# Fitting a minibinder to a DUF1667 domain

How can a helix lie against a surface that offers grease, charge and bare backbone side by side? This site combines methionines and a tyrosine with threonines, lysines and the polar groups of a strand. Covering nonpolar atoms can pay, but covering a polar group without giving it a partner carries a cost.

The target is a DUF1667 domain-containing protein from an Acholeplasmataceae bacterium, and the sequence may be just one domain of it. All structures and binding outcomes here are computed, not measured.

Target sequence: MTELICIICPNGCRLTVKGNGLKVEGAKCARGKEFARIEIENPRRVLCTTVKTVFSTHPYLSVRTSKEIPKDKLMQVMKEIKNFRLERKVGIGEAVIENLLGTGADLIATEEFIEKEVL

Starting binder: ATRREEEEEYLYYNFVFLKDNLRDALKESGDEKGKEHVVRAIATALETLAKQFSSRYRFLIRRFARELRKNPNASDDELLRIFEDFMRRVFA

Co-folded model of the target and the binder:
């Protein structure tokens, strides 16, 4: 059972979803039912992890996806990340990998990687 | 499956990935400074992950990150054990 707030219209129906989206309660319209079904059938999540770098003084950097990605792509994205090594310094929010596996989401730094006394 | 169960599955999967990264990094790290950076990076990733939750998971994940930061020079086995102990607390 999953509870959602419908965002299709200003009414904001509280939805209860059962049976992997097959049974939706609380929707006042068909669009609310479809919203709930899509959310259950294609869940999206932000991935939070680390990437390897080539820098011995900072061998790993924390990263996240810039937006939610389809949950069913998380394994492929994790595999891509494990094969990646960052070869440059980045600041918070800078893309480390762009357009991960065609999802439209970038992998961005969540921490600063600044060398002292370097131009 | 309930919403709680779906969130627990997602969280578990993300933790397994982070634990594998820690294990790999510990194998590759030759010194304490490298290990400290790995632990810090994982703790930061956990703090970012916690923001995806608004329940007791957010609180528990933040506590986990804090525990890792307090023990950056723990032995490799201790670091992995801290990770596994936290997973048991969350998923018990």

The 92-residue binder meets the target with its first two helices. Each variant changes the baseline, the best design so far, and is compared with it.

## A25L/A41D

Binder A25 in helix 1 rests on target Y60, and A41 in helix 2 touches target Y60 and L61. Is A25L/A41D expected to increase affinity? No, a large decrease is expected.

L25 finds no lasting partner, D41 only grazes Y60, and binder N21 loses its hydrogen bond to target T49. Added bulk or a poorly solvated charge could be responsible, but the changes cannot be separated.

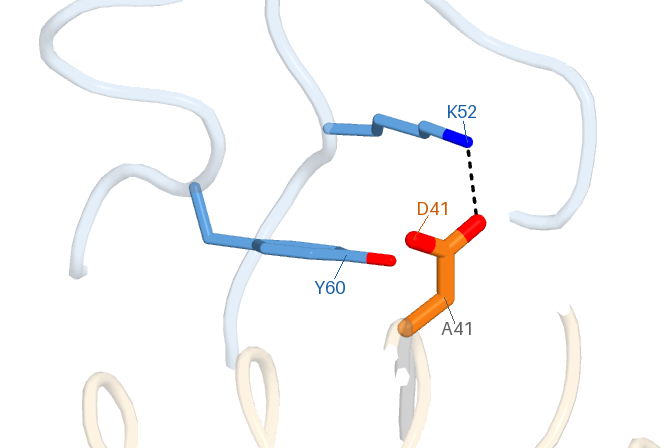
A41D near target K52 and Y60, with the old binder laid onto the new pose; the old side chain is gray, the new one orange and target residues blue. Only one of the repeated predictions is pictured each time, with dashes for its possible hydrogen bonds; a bond that most other predictions lack is treated as absent in the text.

## A41I

Now only A41, against target Y60 and L61, changes. How does predicted binding shift, if at all, with A41I? It shifts downward.

I41 touches more of the target, adding T50 and S62, while binder H37 moves its hydrogen bond from the backbone of target T57 to that of Y60. The branched side chain probably crowds a space that suits alanine.

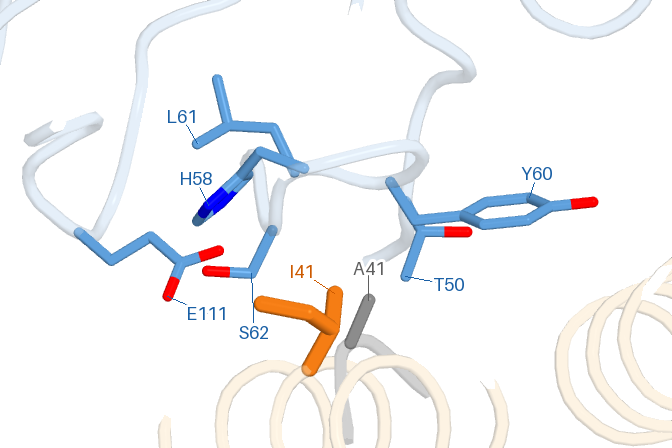
A41I with target T50, H58, Y60, L61, S62 and E111.

## F17G/E32K

Binder F17 in helix 1 lies against target T49, M78 and K82, while E32 in helix 2 has no steady partner. Does F17G/E32K sacrifice binding strength? No, predicted strength is roughly preserved.

Neither new residue holds a target contact, and binder E6 comes near the like charge of target E39. The contacts do not explain why losing the ring is tolerated. The baseline stays.

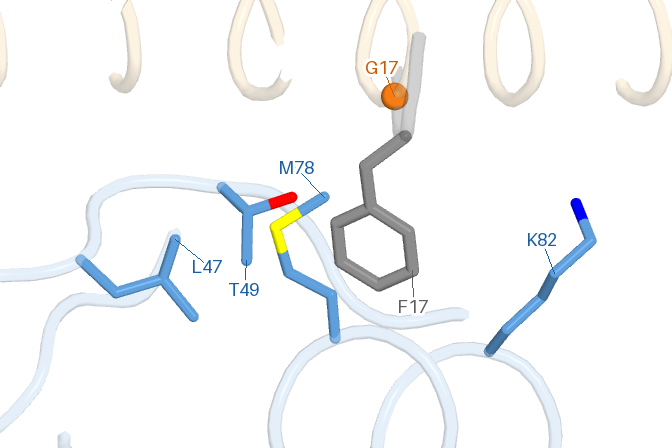
F17G with target L47, T49, M78 and K82.

## A1S/L49H

Binder A1 sits at the tip of the chain without lasting target contact, and L49 in helix 2 meets target C48. Does A1S/L49H improve complementarity? No, modelled binding worsens.

S1 stays free and H49 still meets C48, but the salt bridge from binder E9 to target K71 disappears. A polar ring may suit this spot less than leucine, though neither change is tested alone.

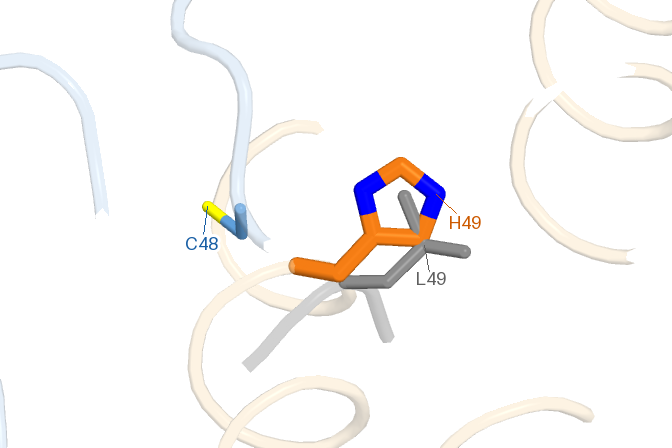
L49H beside target C48.

## A25G/K27R

Both positions are in helix 1, where A25 leans on target Y60 and K27 has no steady partner. What is the binding consequence of A25G/K27R? Enhanced binding is predicted, and this becomes the baseline.

G25 only brushes Y60, R27 remains unengaged, and the backbone of binder E6 gains a hydrogen bond to target K71. Removing a methyl group may let the helix settle beside the tyrosine, although arginine could also contribute.

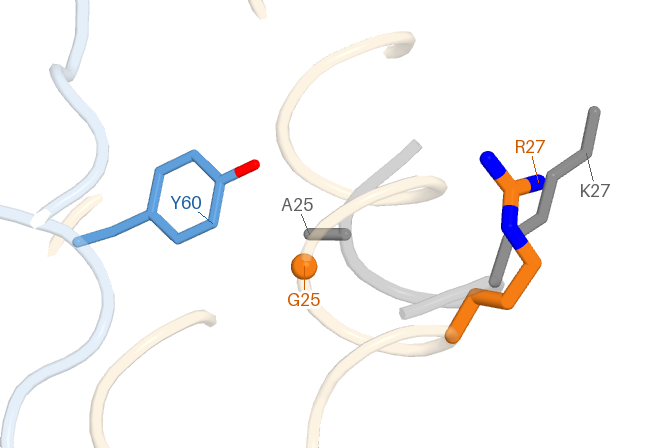
A25G and K27R with target Y60.

## L18Q/D24A

In helix 1, L18 covers target T49 and D24 forms a salt bridge with target K82. Is L18Q/D24A expected to raise affinity? No, a decrease is expected.

Q18 stays on T49 and hydrogen-bonds to the target's C48 backbone, while A24 merely skims target Y60. The K82 bridge goes, as does the bond from binder N21 to T49. These losses may outweigh the new bond and a fresh salt bridge from binder E6 to target K71.

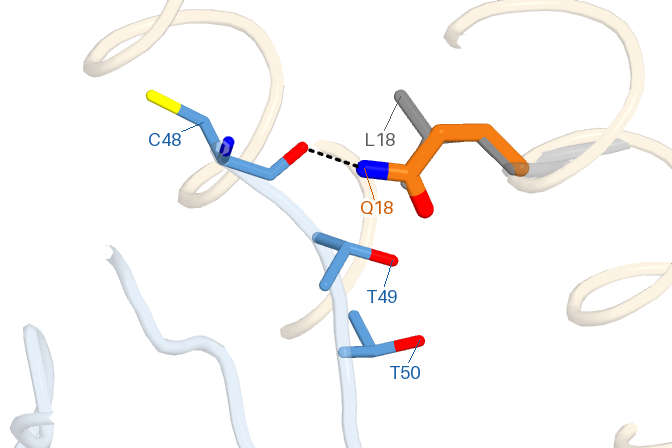
L18Q near target C48, T49 and T50, with the old binder laid onto the new pose.

## R3S/A41E

Binder R3 in helix 1 is close to the like charge of target R45, and A41 sits on target Y60 and L61. Which way does predicted binding move with R3S/A41E? Sharply downward.

S3 removes the charge pairing, and E41 hydrogen-bonds to both the side chain and backbone of target S62, but the binder's pose shifts. R3S is not tested alone, yet all three larger residues at 41 appear in poorer variants, suggesting a lack of room.

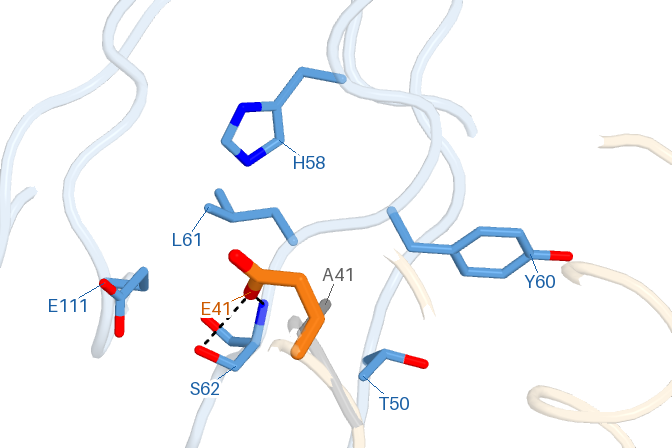
A41E with target T50, H58, Y60, L61, S62 and E111.

## N14D

Binder N14 in helix 1 hydrogen-bonds to the backbone of target C48. Does N14D cost binding strength? Yes, predicted strength falls.

D14 keeps no steady contact, and binder Y10 also loses its bond to the target's V46 backbone. Asparagine can donate a hydrogen bond to a backbone carbonyl, whereas charged aspartate cannot, which probably explains the loss.

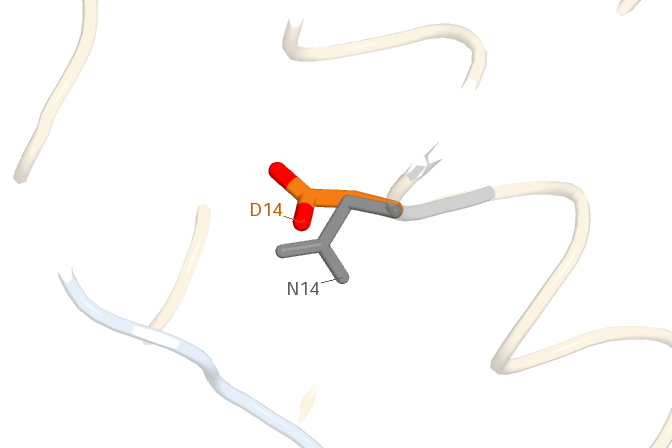
N14D, with the old binder laid onto the new pose and no target residue close enough to be drawn.

## Y13L

Binder Y13 in helix 1 makes only glancing contact with target M78. Does Y13L improve the fit? Yes, modelled binding improves, and the change is carried forward.

L13 lightly touches target M75 and M78. Farther along the helix, the backbones of binder N21 and G25 gain hydrogen bonds to target Y60. A compact nonpolar side chain may sit more easily beside the methionines, helping the whole helix seat itself.

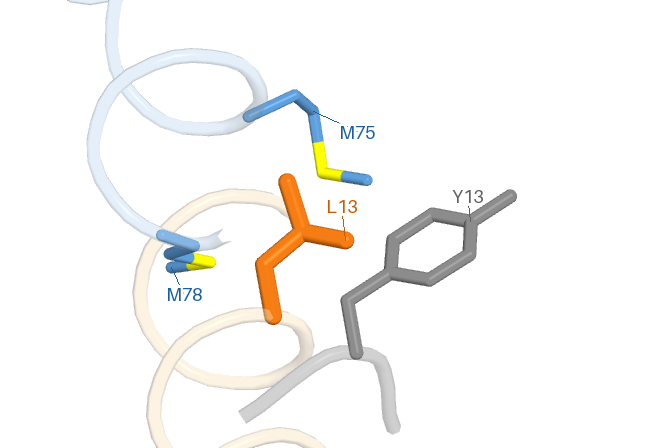
Y13L with target M75 and M78.

## N14L

Binder N14 still holds the backbone of target C48. What does N14L mean for binding? Reduced binding is predicted.

L14 only grazes target L47, C48 and M78, and binder N21 loses its bond to the target's T50 backbone. Binder R40 gains a salt bridge to target E111, evidently without making up the difference. Like aspartate, leucine lacks the side-chain donor that this strand seems to favor.

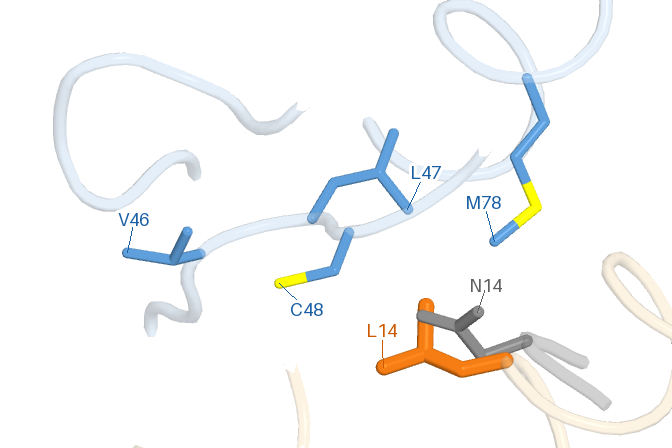
N14L with target V46, L47, C48 and M78.

## H37M

Binder H37 in helix 2 lies against H58 and P59 of a target loop. Is H37M expected to increase affinity? No, essentially no change is expected.

M37 touches the same two residues, suggesting that this contact does not require a histidine ring. The baseline keeps H37.

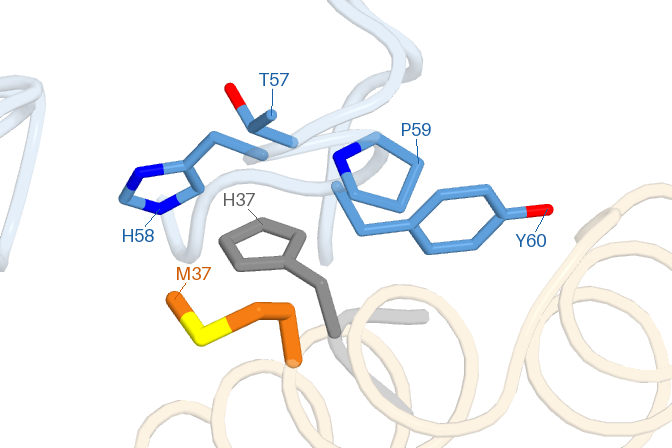
H37M with target T57, H58, P59 and Y60.

## N14L/H37N

This variant replaces both N14, bonded to the target's C48 backbone, and H37, resting on target H58 and P59. How does predicted binding shift with N14L/H37N? It hardly shifts, so the baseline stands.

L14 again makes only light contacts. N37 keeps the loop packing and adds hydrogen bonds to target H58 and the Y60 backbone, while binder R40 engages target H58 and E111. Since N14L alone is worse on this baseline, H37N appears to compensate, perhaps through these polar contacts.

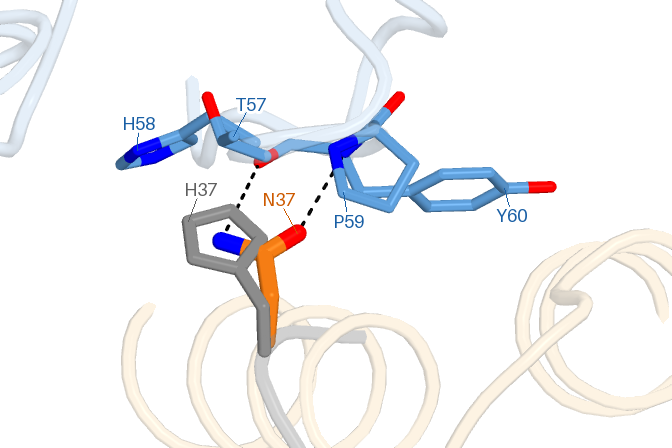
H37N with target T57, H58, P59 and Y60.

## F17W/A45Y

Binder F17 now touches target T49, M78 and I81, and A45 in helix 2 also meets T49. Does F17W/A45Y sacrifice binding strength? Yes, the predicted loss is large.

The model cannot place this binder with confidence, so no new contacts can be trusted. Two enlarged side chains around one threonine could plausibly obstruct docking.

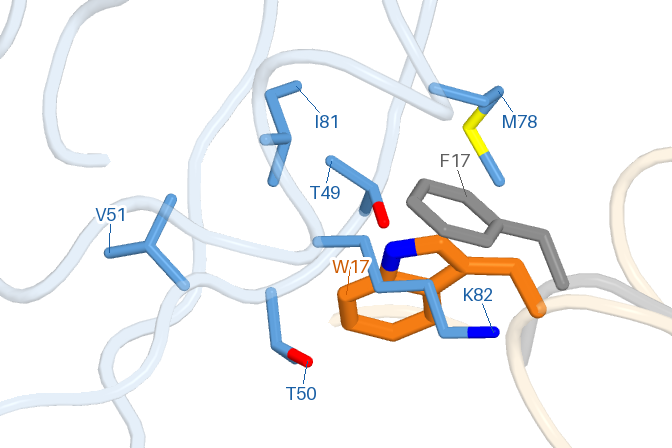
F17W with target T49, T50, V51, M78, I81 and K82.

## A45L

Here A45, against target T49, changes alone. Does A45L improve complementarity? No, modelled binding is far worse.

Again no reliable pose emerges. Helix 2 probably passes so close to the target strand that leucine cannot fit. The same limit could explain the tyrosine variant, leaving the effect of F17W unknown.

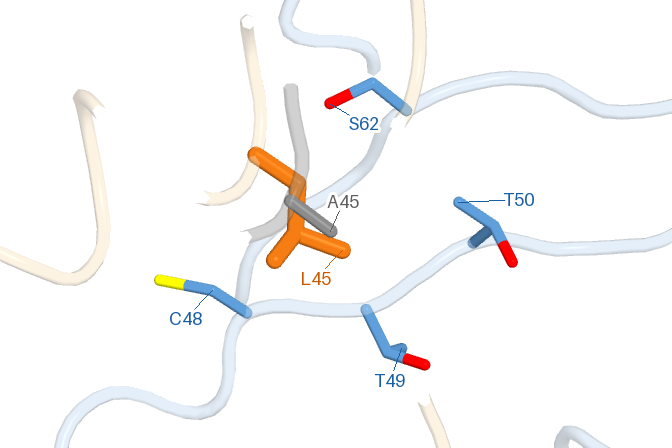
A45L with target C48, T49, T50 and S62.

## N21D/G34A

Binder N21 in helix 1 hydrogen-bonds to target T49 and T50, and both bonds to and rests on Y60. G34 in helix 2 just reaches target P59. What follows for binding from N21D/G34A? Enhanced binding is predicted, and both changes join the baseline.

D21 retains a bond to T50 and the packing against Y60, and adds a salt bridge to target K82. Binder A34 and V38 now pack against P59, although binder G25 loses its bond to Y60. Charge pairing and better cover of the proline may both help.

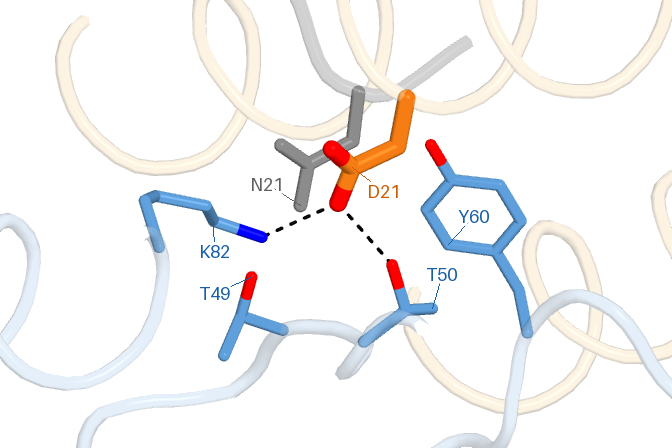
N21D with target T49, T50, Y60 and K82.

## D21I

Binder D21 links target T50, Y60 and K82. Is D21I expected to increase affinity? No, a steep decrease is expected.

Of these contacts, I21 keeps only the packing on Y60. Asparagine and aspartate both offer T50 a hydrogen bond, so the loss likely reflects a site that needs a polar partner, with the missing salt bridge adding to the cost.

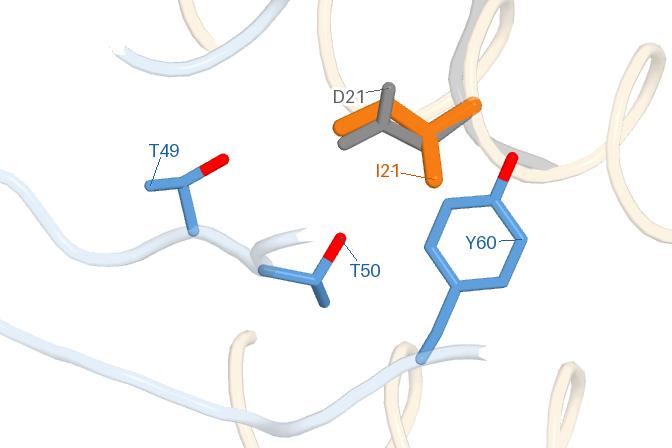
D21I near target T49, T50 and Y60, with the old binder laid onto the new pose.

## The best design

The best design carries Y13L/N21D/A25G/K27R/G34A. It is predicted to bind far better than the start, with a confidently modelled interface.

Final binder: ATRREEEEEYLYLNFVFLKDDLRDGLRESGDEKAKEHVVRAIATALETLAKQFSSRYRFLIRRFARELRKNPNASDDELLRIFEDFMRRVFA

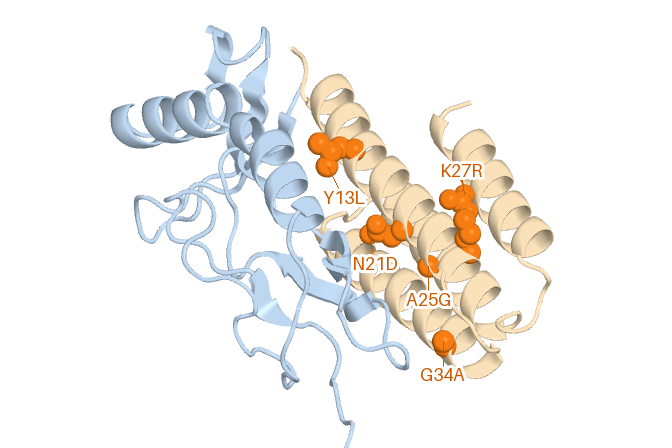
The whole final complex, with the target pale blue, the binder pale orange and the side chains that differ from the start as orange spheres.

## What this target wants

Along helix 1, the predictions favor leucine at 13 beside target M75, asparagine at 14 for the target's C48 backbone, and a short polar residue at 21. Aspartate there reaches target T50 and K82. Binder Y10 and L18 supply further packing, while E9 and E28 pair with target K71 and K52.

Along helix 2, they favor alanine at 41 and 45, close against the target strands, and L49 against target C48. Glycine at 25 and alanine at 34 suit the region around target Y60 and P59, though each arrives with a second change. Position 37 is more permissive, and even the ring at 17 can go in the one pairing tested.

The predictions argue against bulk at 41 or 45, against losing the hydrogen-bond donor at 14 without compensation, and against a nonpolar residue at 21. Extra contacts appear to help only when they leave the helices room to sit close and keep the target's polar groups partnered.